Mutating an antibody Fv against an enterobacterial stress response protein

The target was a stress response protein from Enterobacteriaceae, whose residues carry no prefix here: MQKKMTVDFANTMHDGASVSLRGNLISHKGEDRYVFRDKSGEINVVIPAAVFDGREVQPDQMINISGSLDKKSAPAVVRVTHLQK

The starting Fv, with heavy (H:) and light (L:) chains each numbered sequentially, was: VH: DVQLQESGPSLVKPSQTLSLTCSVTGDSIREHGNSWIRKFPGNRLEYMGYVSYTGSTKYNPSLKSRISITRDTSKNQYYLDLNSVTTEDTATYYCANNYLEYWGQGTLVTVSA VL: DIVLTQSPATLSVTPGNSVSLSCRASQSIDKALHWYQQKSHESPRLLIKFASKLASGIPSRFSGSGSGTDFTLSINSVETEDFGMYFCQQSEEGLTTFGGGTKLEIK

Predicted structure:
Amino acid sequence: MQKKMTVDFANTMHDGASVSLRGNLISHKGEDRYVFRDKSGEINVVIPAAVFDGREVQPDQMINISGSLDKKSAPAVVRVTHLQK
Amino acid sequence: DVQLQESGPSLVKPSQTLSLTCSVTGDSIREHGNSWIRKFPGNRLEYMGYVSYTGSTKYNPSLKSRISITRDTSKNQYYLDLNSVTTEDTATYYCANNYLEYWGQGTLVTVSA
Amino acid sequence: DIVLTQSPATLSVTPGNSVSLSCRASQSIDKALHWYQQKSHESPRLLIKFASKLASGIPSRFSGSGSGTDFTLSINSVETEDFGMYFCQQSEEGLTTFGGGTKLEIK
Repeated sequence: MQKKMTVDFANTMHDGASVSLRGNLISHKGEDRYVFRDKSGEINVVIPAAVFDGREVQPDQMINISGSLDKKSAPAVVRVTHLQK
Repeated sequence: DVQLQESGPSLVKPSQTLSLTCSVTGDSIREHGNSWIRKFPGNRLEYMGYVSYTGSTKYNPSLKSRISITRDTSKNQYYLDLNSVTTEDTATYYCANNYLEYWGQGTLVTVSA
Repeated sequence: DIVLTQSPATLSVTPGNSVSLSCRASQSIDKALHWYQQKSHESPRLLIKFASKLASGIPSRFSGSGSGTDFTLSINSVETEDFGMYFCQQSEEGLTTFGGGTKLEIK
């Protein structure tokens, strides 16, 4: 069972850590890159088109995402493998 | 680097539509979204609404259906229209990005007969 | 709507001394509270994001704390350029709202 964590906490985790977040996509940085925000902070995320699976996500729609934290380059990103409205 | 600048009339008559433009340089408007905020005499700030990077909008209920925020992505511009203004709409109007990190200089709009 | 109440309305301070400004939310907003400075004839300037994260280019004498409903902006060793208005802003619920402001003035 995977608990939802805050963005602030996710930013403290080690490279490769599994993360599960709930919040909003507030900016599109081009390609598959977005800014994800919750009540604690912001984090860059990579969400491939296949993960959206033809769904549209508006900035005011809260979503659940999960994936892995990648800290190999700055700034850190979450590589999203699952997205649920 | 992001710069925002408001432009439009400084004087509007009651019952007219206040129309302002926010010009953005340094970033595409589709990356940040844009917000309009106003400051009344007496230093009270009111968030008016936004248009997001997807083009969706959300407005302050206190402005009812008087407000419209639109954009032209080919010009990197956002637009504010406020209908049926009264002297109570006299304020300095700011545009800002969605995170309210970058603000324009502000433009004073006076509504007077 | 979430109401943000700032206190005091005016705070007089001698340069070199430290101060704390209060912002209280009408309901819990976790860390979704941000602080702005606005000097005369200038636009608001972001100081603190998410209760405690210093914005880019802001001097380290500014700091923020709090979570939930009670938030504090602290200025360690106030400088003459720090005088002006300070606003808190919430980003948790619905449209964003601002506090009524605290005026920081010399004395």

All structures and binding outcomes were predictions from modeled interfaces, and none was measured.

The first variant put leucine in place of L:Lys31, which only grazed Lys39. The mutation was predicted to be harmless but no gain, so the starting design remained the template. The leucine lay against Ser40 and formed a backbone hydrogen bond with Lys39, a bond that needs no particular side chain.

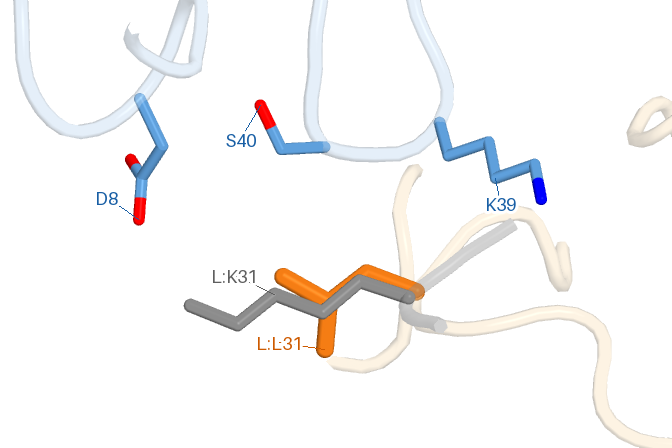
Leucine in place of L:Lys31 near Asp8, Lys39 and Ser40, with the old side chain gray, the new one orange and target residues blue. Each close-up shows one of several predicted models, with close polar atoms joined by dashes; the text goes by what most predictions agree on, which may be fewer bonds.

Proline in place of H:Thr54 changed a residue that hydrogen-bonded to Gln58. The predicted effect was strongly negative, and no reliable complex emerged. Proline lacks a hydroxyl and restricts the backbone, either of which could have unsettled this loop.

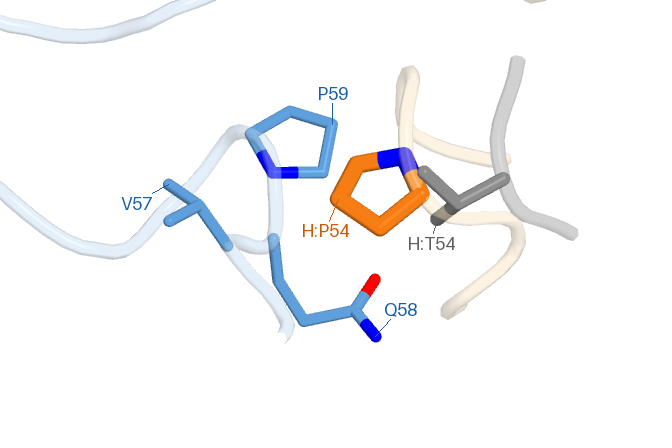
Proline in place of H:Thr54, overlaid on the template pose by Val57, Gln58 and Pro59.

Next came isoleucine in place of H:Gly33, which had no stable contact. This was computed to be highly favorable and became the template. The isoleucine rested against Ile26 and Pro59, probably filling a gap between two nonpolar side chains. Elsewhere, L:His34 and L:Ser91 gained hydrogen bonds to Arg37.

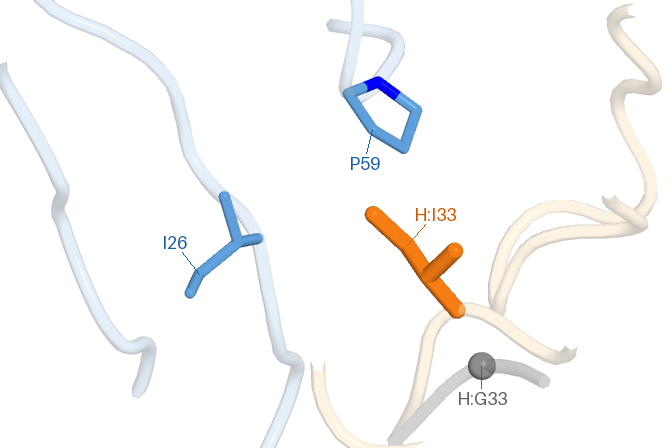
Isoleucine in place of H:Gly33, with Ile26 and Pro59.

One variant combined proline in place of H:Thr54, the partner of Gln58; lysine in place of H:Glu101, which had no lasting contact; and leucine in place of L:Ala32, which touched Lys39 and shared a backbone hydrogen bond with it. The set was predicted to be very harmful. The proline met Pro59 instead of Gln58, the lysine found no partner, and the leucine touched Lys39 without the bond. Given its effect alone, proline was the likeliest cause.

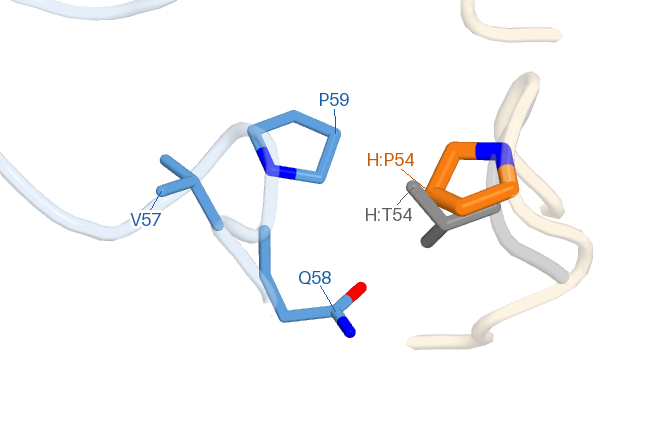
Proline in place of H:Thr54, with Val57, Gln58 and Pro59.

Another carried lysine in place of H:Glu31, which hydrogen-bonded through backbone atoms to Ser27 and His28; aspartate in place of L:Ser91, which bonded to Arg37; and asparagine in place of L:Glu93, which made no steady contact. The predicted effect was positive, and all three entered the template. The lysine kept the bonds and also reached Lys29, the aspartate formed a salt bridge with Arg37, and the asparagine stayed free. H:Lys58 also paired with Asp60. The new charge pairs plausibly helped, although no mutation was isolated.

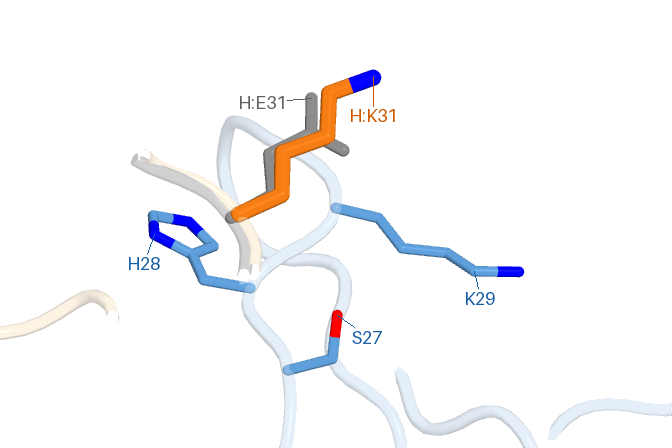
Lysine in place of H:Glu31, with Ser27, His28 and Lys29.

Leucine in place of H:Ile33, which lay against Ile26 and Pro59, was tried with arginine in place of H:Tyr99, which touched Ile26 and Arg37, and proline in place of L:Glu92, a salt-bridge partner of Lys39. The computed effect was neutral, leaving the template unchanged. The leucine kept only Pro59, and the proline scarcely reached Lys39. The arginine paired with Glu42 but sat near the like-charged Arg37, so gains and losses may have canceled.

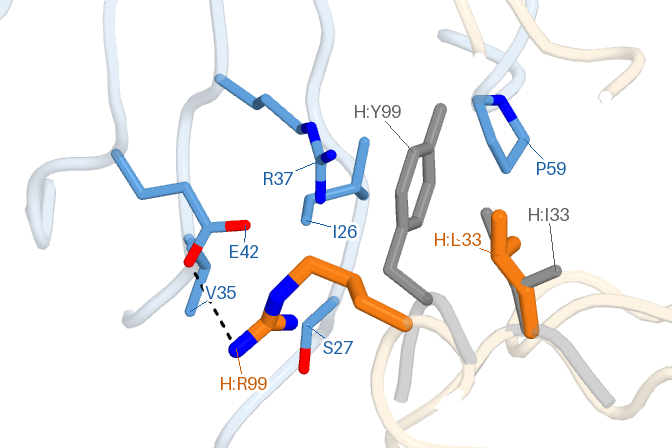
Arginine in place of H:Tyr99 and leucine in place of H:Ile33, with Ile26, Arg37, Glu42 and Pro59.

Arginine in place of L:Lys31 altered a residue that now formed a salt bridge with Asp8. It was predicted to be harmless and was not retained. The arginine merely brushed Thr6, Asp8, Lys39 and Ser40, suggesting that the bridge mattered little.

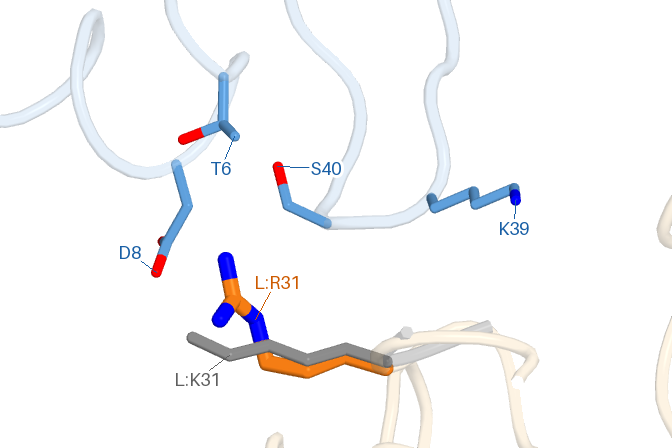
Arginine in place of L:Lys31, with Thr6, Asp8, Lys39 and Ser40.

L:Phe50 lay across Arg37 and the stretch from Lys39 to Glu42. Methionine in its place was computed to be very unfavorable, and the model gave no dependable pose. A flexible chain, though nonpolar, probably could not substitute for a flat ring spread over this turn.

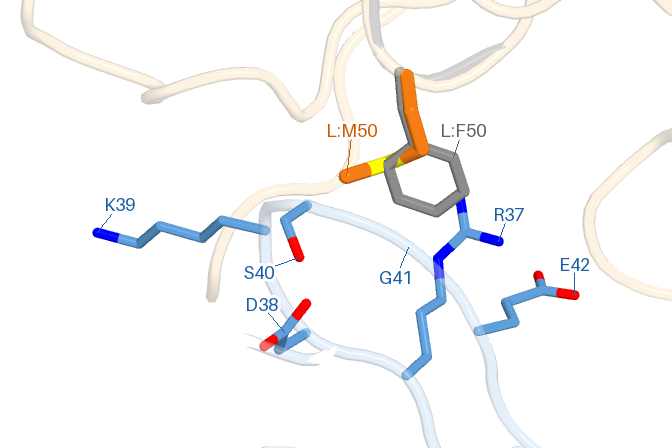
Methionine in place of L:Phe50, overlaid on the template pose by Arg37 through Glu42.

Glycine in place of H:Ile33 removed the side chain contacting Ile26 and Pro59. The predicted effect was large and negative. Glycine hardly reached Ile26, and both H:Lys31 and H:Tyr53 lost hydrogen bonds, to Ser27 and Leu25 respectively. The isoleucine thus appeared to steady its neighbors as well as fill space.

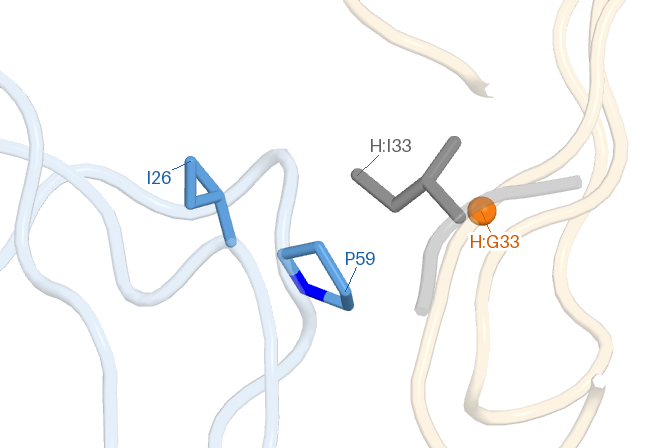
Glycine in place of H:Ile33, with Ile26 and Pro59.

H:Tyr53 hydrogen-bonded to the Leu25 backbone and covered Leu25 through His28 and Pro59. Isoleucine in its place was combined with valine in place of H:Ile33, next to Ile26 and Pro59, and isoleucine in place of L:Asp30, next to Lys39. This variant was predicted to be severely harmful. L:Ile30 still touched Lys39, but H:Val33 lost Ile26 and H:Ile53 only skimmed Pro59. The smaller heavy-chain residues probably left too much of the patch uncovered.

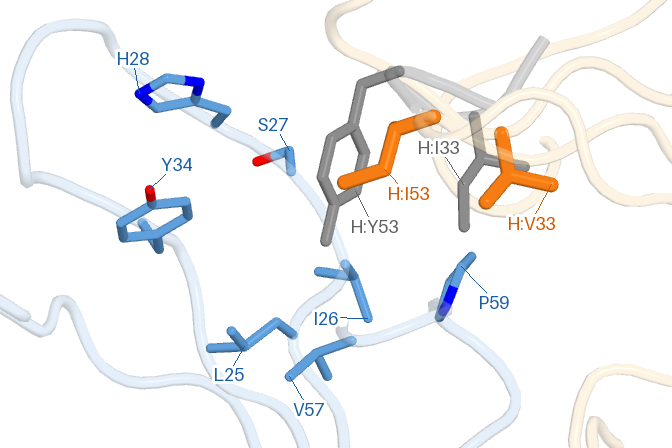
Isoleucine in place of H:Tyr53 and valine in place of H:Ile33, with Leu25 through His28 and Pro59.

Valine in place of H:Ile33 and histidine in place of H:Tyr53, both on that patch, were then joined by leucine in place of L:His34, which hydrogen-bonded to Arg37. The combination was computed to be highly unfavorable. No credible pose was found; reduced packing and the loss of a polar partner for Arg37 could each have contributed.

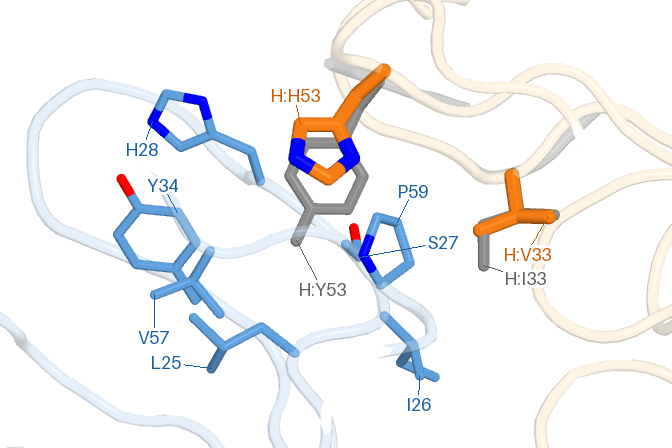
Histidine in place of H:Tyr53 and valine in place of H:Ile33, overlaid on the template pose by Leu25 through His28 and Pro59.

A further variant had leucine in place of H:Lys31, which contacted Ser27 through Lys29, glutamine in place of H:Tyr53 on the Leu25 strand, and aspartate in place of L:Phe50 on the Lys39 turn. Its predicted effect was sharply negative, and its placement uncertain. Removing two broadly contacting rings was the likely reason.

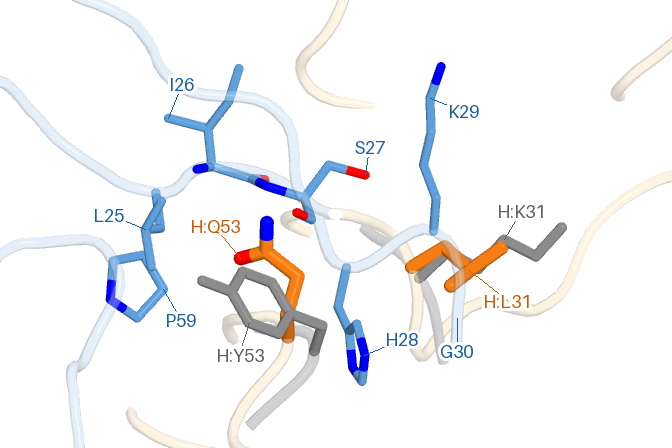
Glutamine in place of H:Tyr53 and leucine in place of H:Lys31, overlaid on the template pose by Leu25 through Gly30 and Pro59.

Glycine in place of H:Tyr99 removed a ring that touched Ile26 and Arg37. The mutation was predicted to be harmless, and the template stood. Glycine made no stable contact, so this ring evidently contributed little despite touching the target.

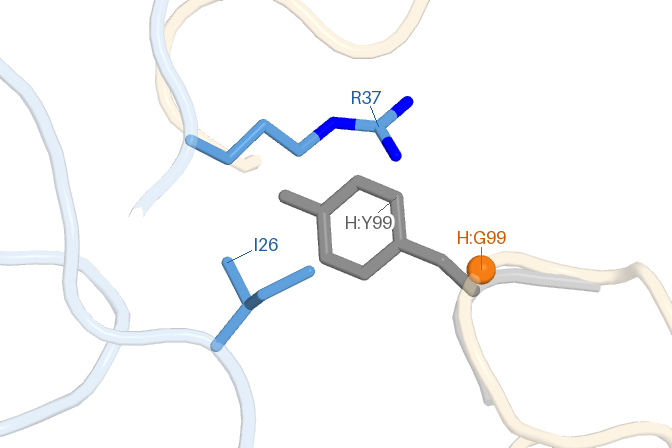
Glycine in place of H:Tyr99, with Ile26 and Arg37.

Glutamate in place of L:Asp91 lengthened the acid paired with Arg37. The computed effect was negligible, and aspartate stayed. The salt bridge persisted, presumably because the flexible partners could accommodate an extra methylene.

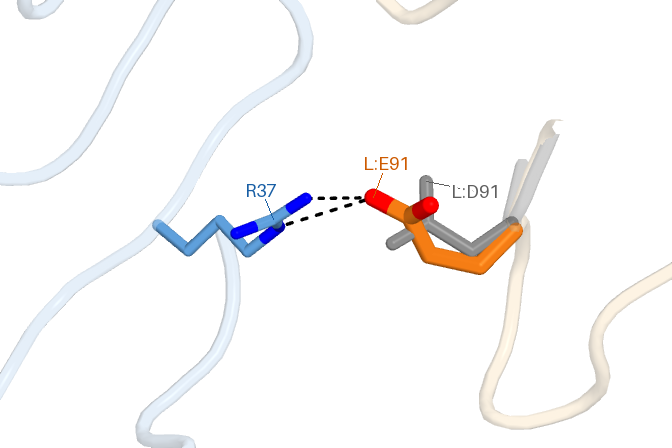
Glutamate in place of L:Asp91, with Arg37.

Isoleucine in place of H:Tyr53, on the Leu25 strand, was tested with asparagine in place of L:Asp30 and valine in place of L:Phe50, both of which touched Lys39. These mutations were predicted to be very harmful, and no trustworthy complex resulted. Short branched side chains probably could not cover what the rings had.

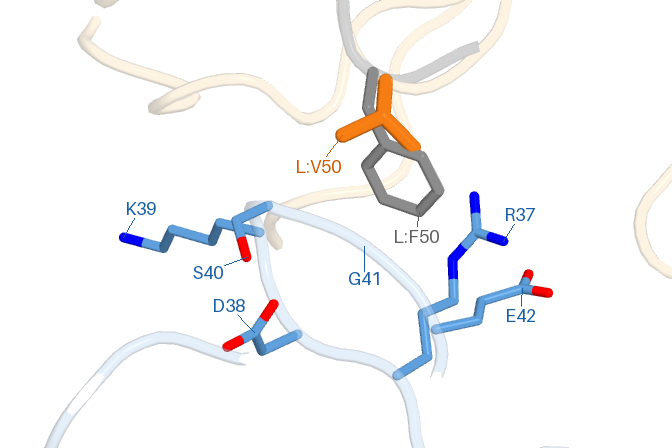
Valine in place of L:Phe50, overlaid on the template pose by Arg37 through Glu42.

Threonine in place of H:His32, which grazed Ser27, came with tyrosine in place of H:Ser52, which touched Pro59, and phenylalanine in place of H:Tyr53, which bonded to the Leu25 backbone. The result was computed to be strongly unfavorable. The threonine brushed Ile26, H:Tyr52 took over the Leu25 bond, and H:Phe53 stayed on the strand but left Pro59. H:Ile33 also lost Pro59, and H:Thr54 lost Gln58, suggesting that the added ring crowded out established contacts.

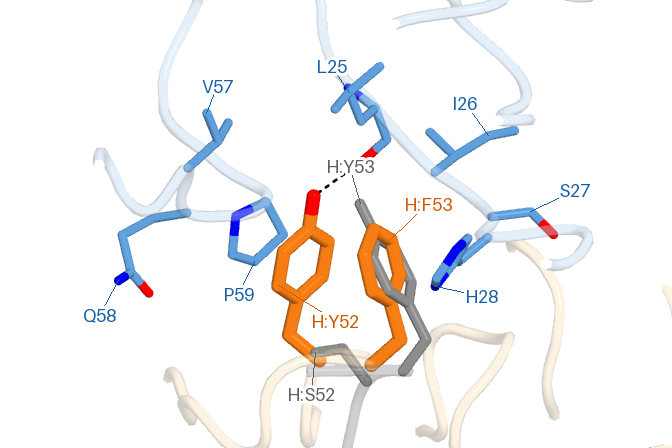
Phenylalanine in place of H:Tyr53 and tyrosine in place of H:Ser52, with Leu25 through His28, Gln58 and Pro59.

Leucine in place of H:Tyr99, beside Ile26 and Arg37, accompanied glutamate in place of L:Asp30 and aspartate in place of L:Glu92, both beside Lys39. Binding was predicted to stay about the same, and none was kept. The leucine touched Arg37 and Glu42, the glutamate still met Lys39, and the shorter aspartate lost the salt bridge to it, which seemed dispensable.

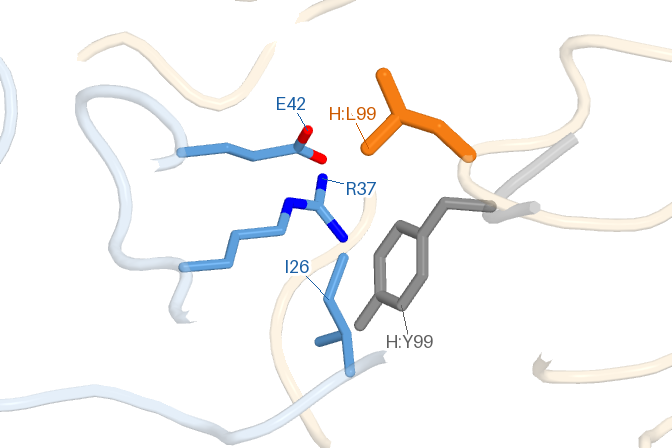
Leucine in place of H:Tyr99, with Ile26, Arg37 and Glu42.

L:Ala32 touched Lys39 and shared a backbone hydrogen bond with it. Glycine in its place was predicted to be harmless, without displacing the template. The bond survived, so the methyl group apparently added little.

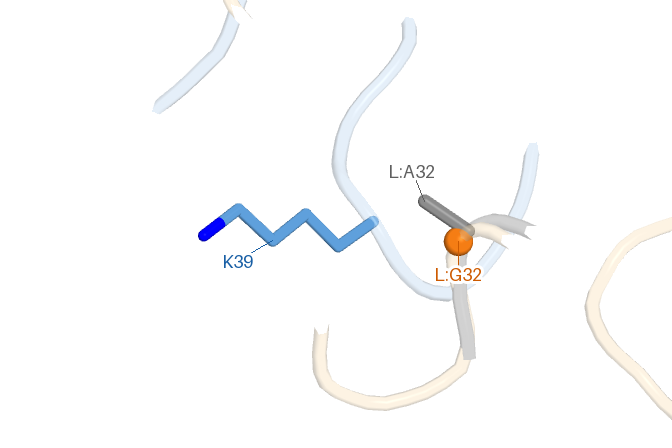
Glycine in place of L:Ala32, with Lys39.

The best design carried H:Lys31, H:Ile33, L:Asp91 and L:Asn93. It had a confidently modeled interface and was predicted to bind far better than the starting Fv: VH: DVQLQESGPSLVKPSQTLSLTCSVTGDSIRKHINSWIRKFPGNRLEYMGYVSYTGSTKYNPSLKSRISITRDTSKNQYYLDLNSVTTEDTATYYCANNYLEYWGQGTLVTVSA VL: DIVLTQSPATLSVTPGNSVSLSCRASQSIDKALHWYQQKSHESPRLLIKFASKLASGIPSRFSGSGSGTDFTLSINSVETEDFGMYFCQQDENGLTTFGGGTKLEIK

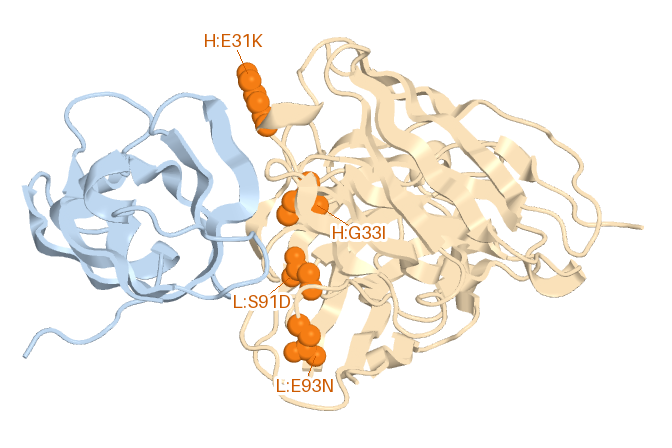
The final complex, with the target pale blue, the binder pale orange and the changed side chains as orange spheres.

The predictions favored a binder that covered two neighboring surfaces. On the Leu25 to His28 strand and Pro59, they favored a sizable aliphatic residue at H:33, either isoleucine or, in one combination, leucine. They also favored keeping H:Tyr53, although it was only ever replaced alongside other mutations, and H:Thr54 beside Gln58. On the Arg37 to Glu42 turn, they favored the flat ring of L:Phe50, with an acid of either length at L:91 facing Arg37. Positions H:99, L:31 and L:92 were tolerant. The changes to avoid were glycine at H:33, proline at H:54, loss of the ring at L:50 and, less certainly, a smaller residue at H:53 or a bulky one at H:52.